How does a binder grip a site that is part greasy, part acidic and part flexible? On the molybdopterin synthase sulfur carrier subunit from Bacteroidota, nonpolar strand residues lie beside glutamates and a tail ending in glycines, which offer little but backbone. Our binder is a nanobody, numbered sequentially along its chain, as is the target.

Target: MKTQKLKILFFGMTAEASGCRELQTDCLPTTGDLQKTLLEKFPLLKTQNFTLAVNEQVVNHGLHPLEAGDEIALLPPFSGG

Starting nanobody: QVQLVESGGGLVQAGGSLRLSCAASGSTADFEAMGWYRQAPGKQRELVATILLGRYTVYADSVKGRFTISRDNAKNTVYLQMNSLKPEDTAVYYCRHALGLDPDSPFYWGQGTQVTVSS

In silico complex, binder last:
């Protein structure tokens, strides 16, 4: 088990759905693995569309690798147009 | 009431650089999305770059690594630094700011500024 964790920040409706603004969790290999874990832990997120950012950069897919100490934000959905 | 004014467009040779500015006036509201779109002749308007919540950046794949979005300390002006310009970047560039990230949140467009990249 890794000794370092991921820092998760929840914004807007994702904070309401999770009941918290910040969470630390065990590191997982990819953004897809993390999203699956968060949806299992916070079922109300399943009814939400949201956008992920890793270390302040928005990512568009579930294959983005994660490292211990990374900061992940769950943002309200943003459509580029 | 809110007005967005773009500046910094022009004609530049391929490989050159331009810096676009978008100044907001008429309101002190904090925008949750501040960014740039572009429209080339005969094409749909497309996202170029945006800053979400003042921190989180989004870039179109076609400009990633060449363009950088930023904001000034006064929070009234957003910039797009455009490096390594290509003829394909030729378009009218529009500033777009939204008060919230939700799709039904109020948003504003600027008038547009022409960027032309010659070969």
């Amino acid at each position: 088990m890794k000794t370092q964790k991921l820092k998760i920040l929840f914004f807007g409706m994702t904070a309401e759905a999770s009941g918290c603004r910040e969470l630390q969790t065990d590191c997982l290999p990819t953004t897809g693995d993390l999203q699956k874990t968060l949806l299992e832990k916070f079922p109300l997120l399943k009814t939400q569309n949201f956008t992920l950012a890793v270390n302040e950069q928005v990512v568009n897919h579930g294959l983005h690798p994660l490292e211990a100490g990374d900061e992940i934000a769950l943002l309200p959905p943003f459509s580029g147009g | 009431q809110v007005q967005l004014v773009e500046s910094g467009g022009g004609l530049v040779q391929a490989g050159g650089s331009l810096r676009l500015s978008c100044a907001a006036s008429g309101s002190t509201a904090d925008f949750e999305a501040m960014g740039w779109y572009r429209q080339a002749p005969g094409k749909q308007r497309e996202l170029v770059a945006t800053i979400l919540l003042g921190r989180y950046t989004v870039y179109a794949d076609s400009v990633k690594g060449r363009f950088t979005i930023s904001r000034d300390n006064a929070k009234n002006t957003v910039y797009l630094q455009m490096n390594s310009l290509k003829p394909e970047d030729t378009a009218v560039y529009y500033c777009r700011h939204a008060l919230g990230l939700d799709p039904d949140s109020p948003f504003y467009w600027g008038q547009g500024t022409q960027v032309t990249v010659s070969s």

At the outset, the nanobody's CDR2 loop meets the target's strands and nearby loops, and joins framework Tyr37 and CDR3 Leu101 in contacting the tail, Pro76 to Gly81. Each step modifies the current lead, the best design so far, and is compared with it. All structures and binding effects here are a model's informed guesses, not measurements.

## Step 1: Positions 55, 56 and 102

Q: Is predicted binding lost with arginine 55 to serine, tyrosine 56 to tryptophan and aspartate 102 to asparagine?

A: Yes, it declines sharply, and no reliable pose emerges. In CDR2, Arg55 forms salt bridges with target Glu56 and Glu71, while Tyr56 rests on target Phe11, Ala53, Glu56, Ala73 and Leu75. CDR3 Asp102 has no lasting contact. Lost charge or added bulk could be responsible, but we cannot separate them.

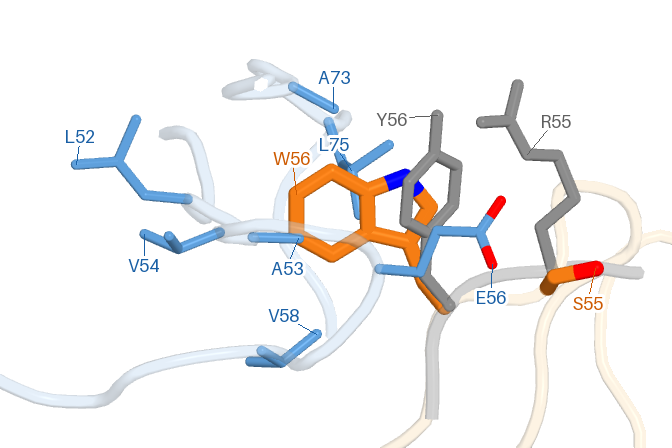
Tyrosine 56 to tryptophan and arginine 55 to serine, overlaid on the earlier pose near target Ala53, Glu56 and Leu75, with old side chains gray, new ones orange and target residues blue. Throughout, dashed lines are the polar contacts of just the one model drawn; a bond that most other predictions lack is treated as absent in the text.

## Step 2: Position 56

Q: Does tyrosine 56 to phenylalanine impair modelled binding?

A: No, it improves it, and this design becomes the current lead. The ring touches the same target residues without its hydroxyl. That patch is mostly nonpolar, so it may poorly repay a hydroxyl for giving up water.

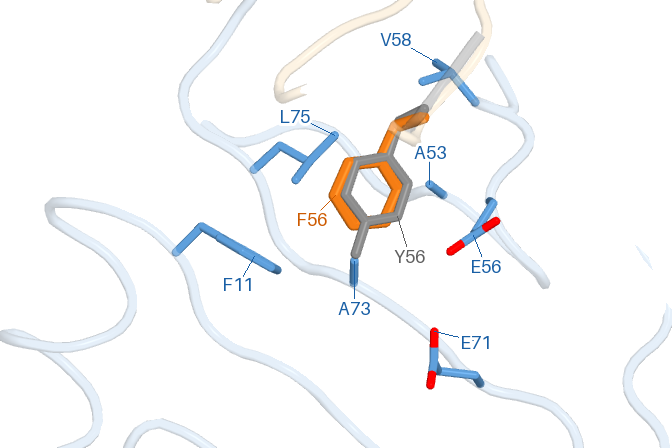
Tyrosine 56 to phenylalanine among target Phe11, Ala53, Ala73 and Leu75.

## Step 3: Position 56

Q: True or false: phenylalanine 56 to lysine strengthens predicted binding.

A: False; it gets much weaker, and the model cannot place the binder with confidence. Lysine removes the flat ring and probably brings a charge onto the greasy surface around target Phe11 and Leu75.

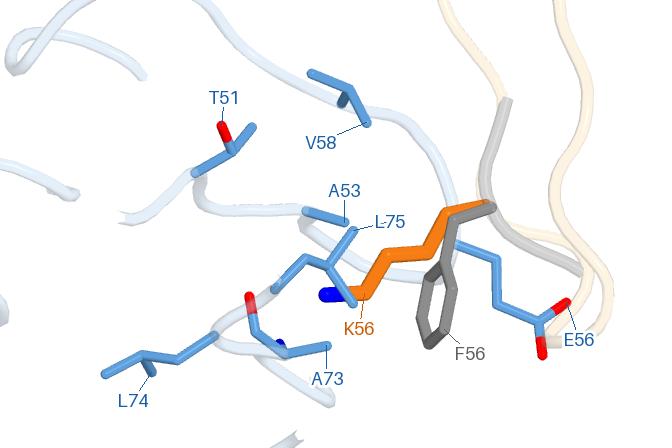
Phenylalanine 56 to lysine, overlaid on the earlier pose near target Ala53, Ala73 and Leu75.

## Step 4: Position 101

Q: Verdict on leucine 101 to glycine?

A: Detrimental, the model predicts. Leucine's packing on target Pro76 gives way to a backbone hydrogen bond with target Pro77. Binder Phe31 now reaches target Gly12, and binder Ala33 and Leu53 reach target Phe78, but Tyr37 loses its hydrogen bond to target Gly80. The gains apparently do not cover the losses.

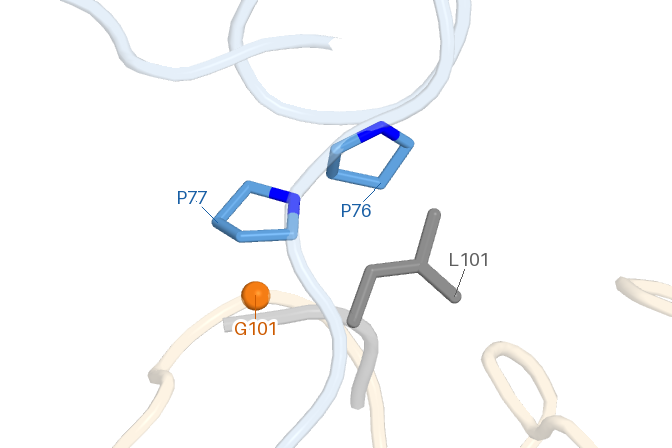
Leucine 101 to glycine beside target Pro76 and Pro77, with the old binder overlaid on the new pose.

## Step 5: Position 55

Q: Compared with the current lead, does arginine 55 to asparagine improve computed binding?

A: No, it declines steeply, leaving no dependable pose. Asparagine is short and neutral and cannot form arginine's salt bridges with target Glu56 and Glu71. This lone replacement suggests that the charge pairing helps anchor CDR2.

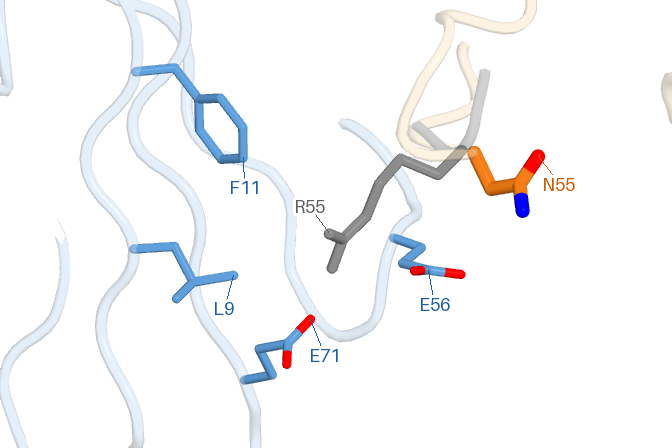
Arginine 55 to asparagine, overlaid on the earlier pose near target Glu56 and Glu71.

## Step 6: Positions 53, 55 and 101

Q: Is predicted binding lost with leucine 53 to isoleucine, arginine 55 to glutamine and leucine 101 to isoleucine?

A: Yes, it falls heavily, and the placement becomes uncertain. The leucines lie against target Phe11 and Pro76 respectively, and isoleucine keeps their greasiness while changing their shape. Glutamine's missing charge is the likelier culprit, given step 5, though it is not isolated.

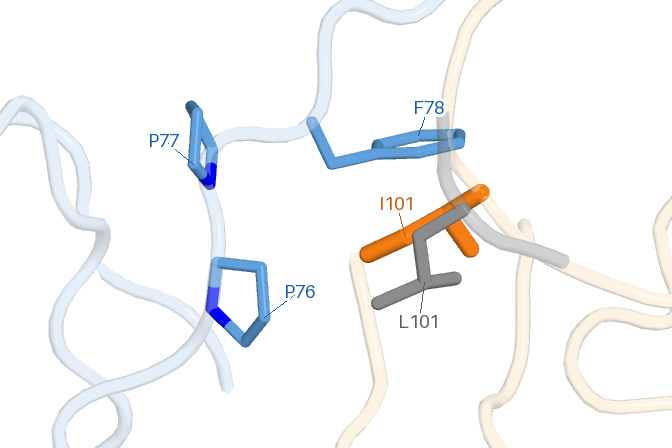
Leucine 101 to isoleucine, overlaid on the earlier pose near target Pro76, Pro77 and Phe78.

## Step 7: Position 56

Q: Does phenylalanine 56 to methionine impair modelled binding?

A: Yes, severely, and no convincing pose is found. Methionine is nonpolar too, so greasiness alone seems insufficient. A rigid ring probably covers target Phe11, Ala53, Ala73 and Leu75 in a way that a flexible chain cannot.

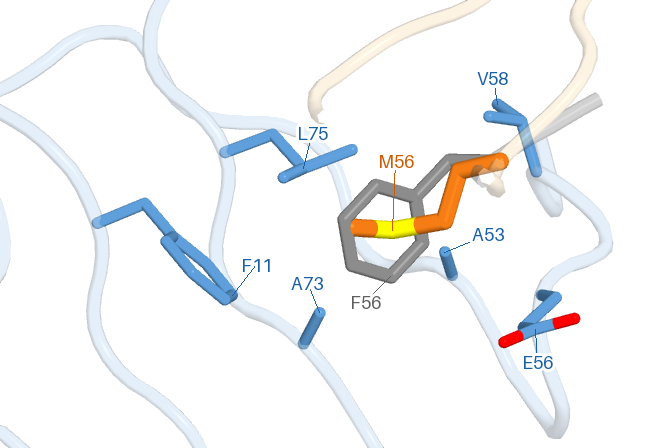
Phenylalanine 56 to methionine near target Phe11, Ala53, Ala73 and Leu75.

## Step 8: Positions 53, 55 and 101

Q: True or false: leucine 53 to tryptophan, arginine 55 to glutamine and leucine 101 to methionine together strengthen predicted binding.

A: False; it gets far weaker, with no trustworthy pose. The side chains facing target Phe11 and Pro76 differ from those in step 6, but the salt-bridging arginine is again absent. That absence could suffice, so we learn little about tryptophan or methionine.

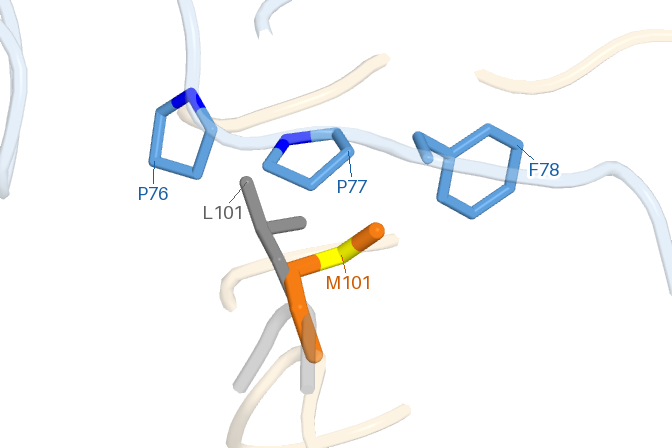
Leucine 101 to methionine, overlaid on the earlier pose near target Pro76, Pro77 and Phe78.

## Step 9: Positions 55, 56 and 59

Q: Verdict on arginine 55 to glutamate, phenylalanine 56 to arginine and tyrosine 59 to histidine?

A: Highly detrimental in the prediction, which settles on no pose. The binder's new glutamate would face target Glu56 and Glu71, inviting repulsion, and its new arginine would occupy the nonpolar patch. CDR2 Tyr59 only grazes target Gln57 in the current lead. Either charged replacement could explain the result.

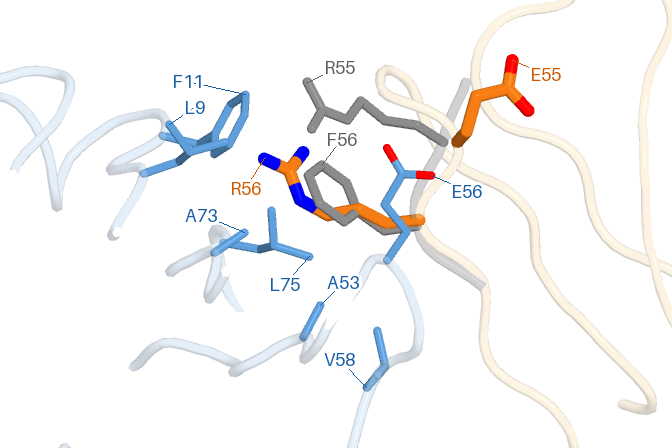
Phenylalanine 56 to arginine and arginine 55 to glutamate, overlaid on the earlier pose near target Phe11, Glu56 and Leu75.

## Step 10: Position 52

Q: Against the current lead, is leucine 52 to arginine expected to improve binding?

A: No, expected binding declines greatly. This CDR2 leucine sits against target Phe78. Arginine keeps that contact, adds target Leu75 and hydrogen-bonds to the backbone of target Pro76. Binder Tyr37, Arg96 and Pro103 also gain contacts with the tail. These additions do not explain the decline; perhaps burying a charge among nonpolar residues costs more than they return.

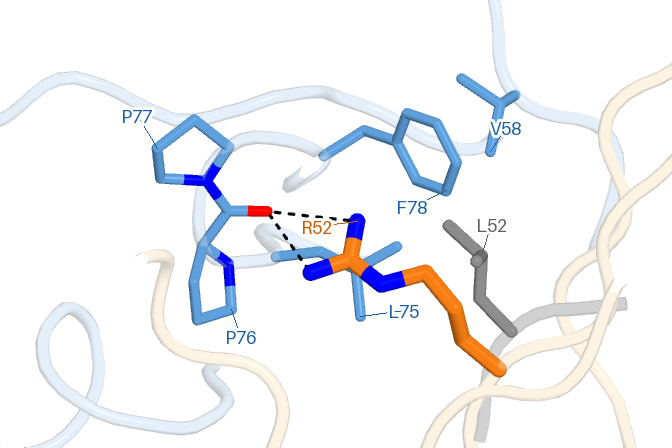
Leucine 52 to arginine beside target Leu75, Pro76 and Phe78.

## Step 11: Positions 53, 56 and 58

Q: Is predicted binding lost with leucine 53 to proline, phenylalanine 56 to tyrosine and valine 58 to asparagine?

A: Yes, it drops sharply, and the binder has no clear placement. Proline may distort CDR2 where Leu53 meets target Phe11, and tyrosine restores the hydroxyl. Asparagine puts a polar amide where the binder's valine touches target Val58 and Phe78. The blame cannot be divided.

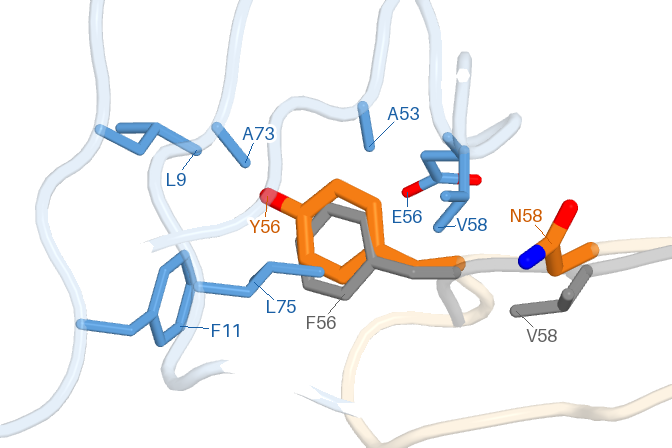
Phenylalanine 56 to tyrosine and valine 58 to asparagine, overlaid on the earlier pose near target Phe11, Val58 and Leu75.

## Step 12: Position 28

Q: Does threonine 28 to isoleucine impair modelled binding?

A: No, it improves it, giving us a new current lead. Neither residue at this CDR1 position makes a lasting contact with the target, so the contacts offer no explanation.

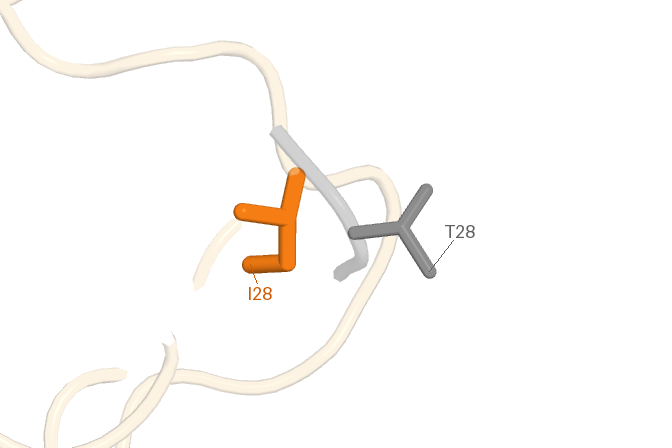
Threonine 28 to isoleucine, with no target residue near enough to draw.

## Step 13: Position 56

Q: True or false: phenylalanine 56 to tyrosine strengthens predicted binding.

A: False; it gets weaker. The ring still contacts target Phe11, Ala53, Glu56, Ala73 and Leu75. This mirrors step 2 and supports the inference that the hydroxyl itself is a burden here.

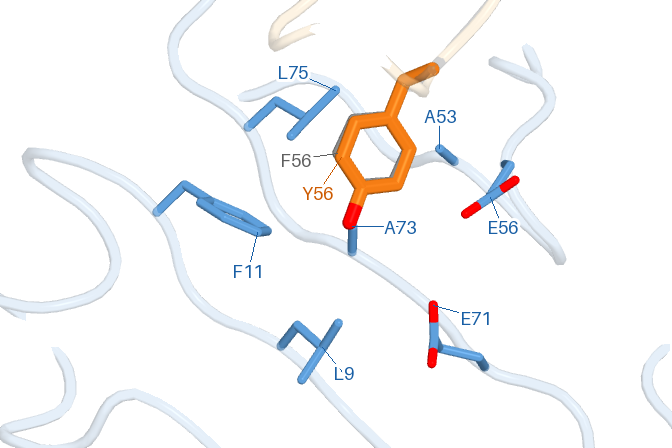
Phenylalanine 56 to tyrosine among target Phe11, Ala53, Ala73 and Leu75.

## Step 14: Positions 57, 103 and 107

Q: Verdict on threonine 57 to asparagine, proline 103 to tyrosine and phenylalanine 107 to histidine?

A: Beneficial by prediction, and all three enter the current lead. In CDR2, Asn57 keeps threonine's backbone hydrogen bonds with target Glu56 and Val58. In CDR3, position 107 still has no steady contact, but Tyr103 lies along target Ser79, Gly80 and Gly81, where proline only brushed Ser79. Binder Leu47 and Leu101 gain packing against target Phe78, and Leu101 gains a backbone hydrogen bond with target Ser79. A firmer hold on the tail is a plausible reason, though no single replacement can take the credit.

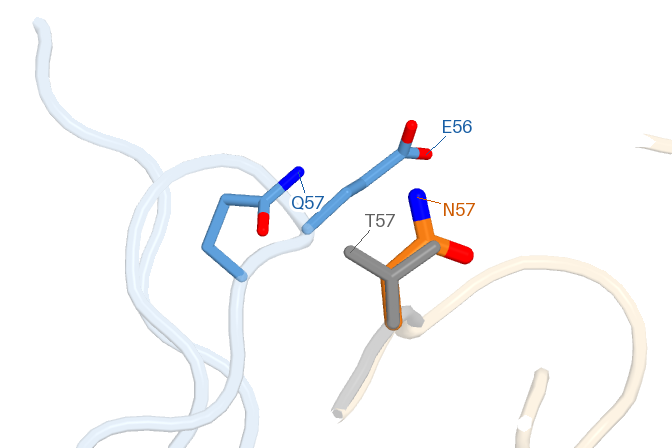
Threonine 57 to asparagine beside target Glu56 and Gln57.

## Step 15: Position 103

Q: Relative to the current lead, does tyrosine 103 to phenylalanine improve computed binding?

A: No, it is on a par, and tyrosine stays. Both rings lie along target Ser79, Gly80 and Gly81, so the hydroxyl appears to matter little here.

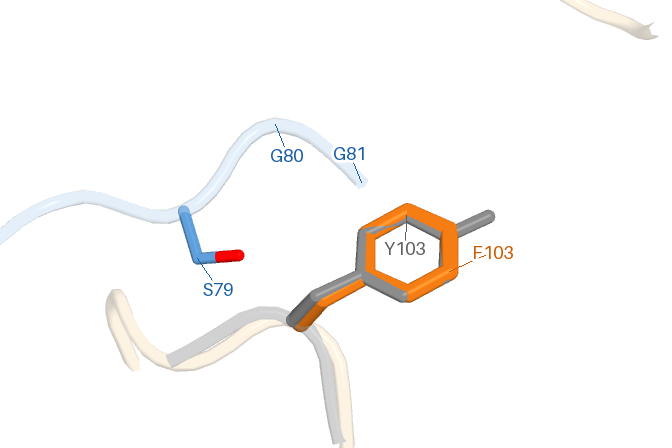
Tyrosine 103 to phenylalanine against target Ser79, Gly80 and Gly81.

## Step 16: Position 101

Q: Is predicted binding lost with leucine 101 to glutamate?

A: Yes, it declines drastically, and no credible pose remains. Leu101 nestles against target Pro76 and Phe78 and bonds to Ser79 through its backbone. A carboxylate probably suits those nonpolar rings poorly, and together with step 4 this suggests that hydrophobic bulk matters.

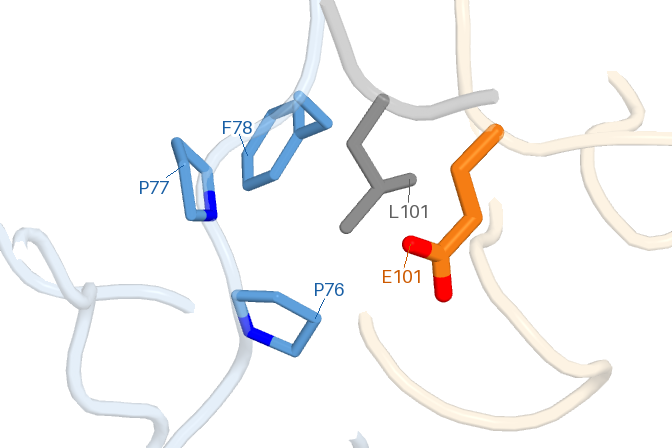
Leucine 101 to glutamate, overlaid on the earlier pose near target Pro76, Pro77 and Phe78.

## What the target wants

The best design overall comes from step 14 and carries Ile28, Phe56, Asn57, Tyr103 and His107. It is predicted to bind far better than the start, with a confidently modelled interface.

Final nanobody: QVQLVESGGGLVQAGGSLRLSCAASGSIADFEAMGWYRQAPGKQRELVATILLGRFNVYADSVKGRFTISRDNAKNTVYLQMNSLKPEDTAVYYCRHALGLDYDSPHYWGQGTQVTVSS

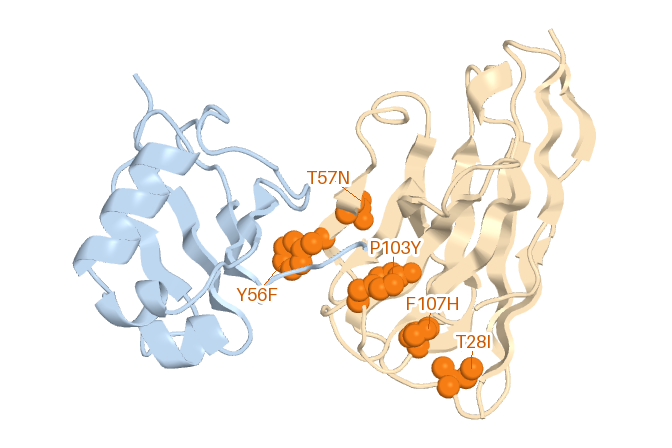
The final complex, with the target pale blue, the binder pale orange and side chains that differ from the start as orange spheres.

The predictions favor a binder with phenylalanine at 56 on the nonpolar strand patch, arginine at 55 against target Glu56 and Glu71, and backbone pairing at 57. For the tail, they favor leucines at 52 and 101 against target Phe78, and either tyrosine or phenylalanine at 103 along the terminal glycines. Binder Tyr37, Leu47, Thr50, Leu53 and Val58 complete the interface, though none is tested alone.

They disfavor giving up Arg55, putting a hydroxyl or a flexible chain at 56, shrinking 101 to glycine, and placing charge at 52, 56 or 101, even where it brings extra contacts.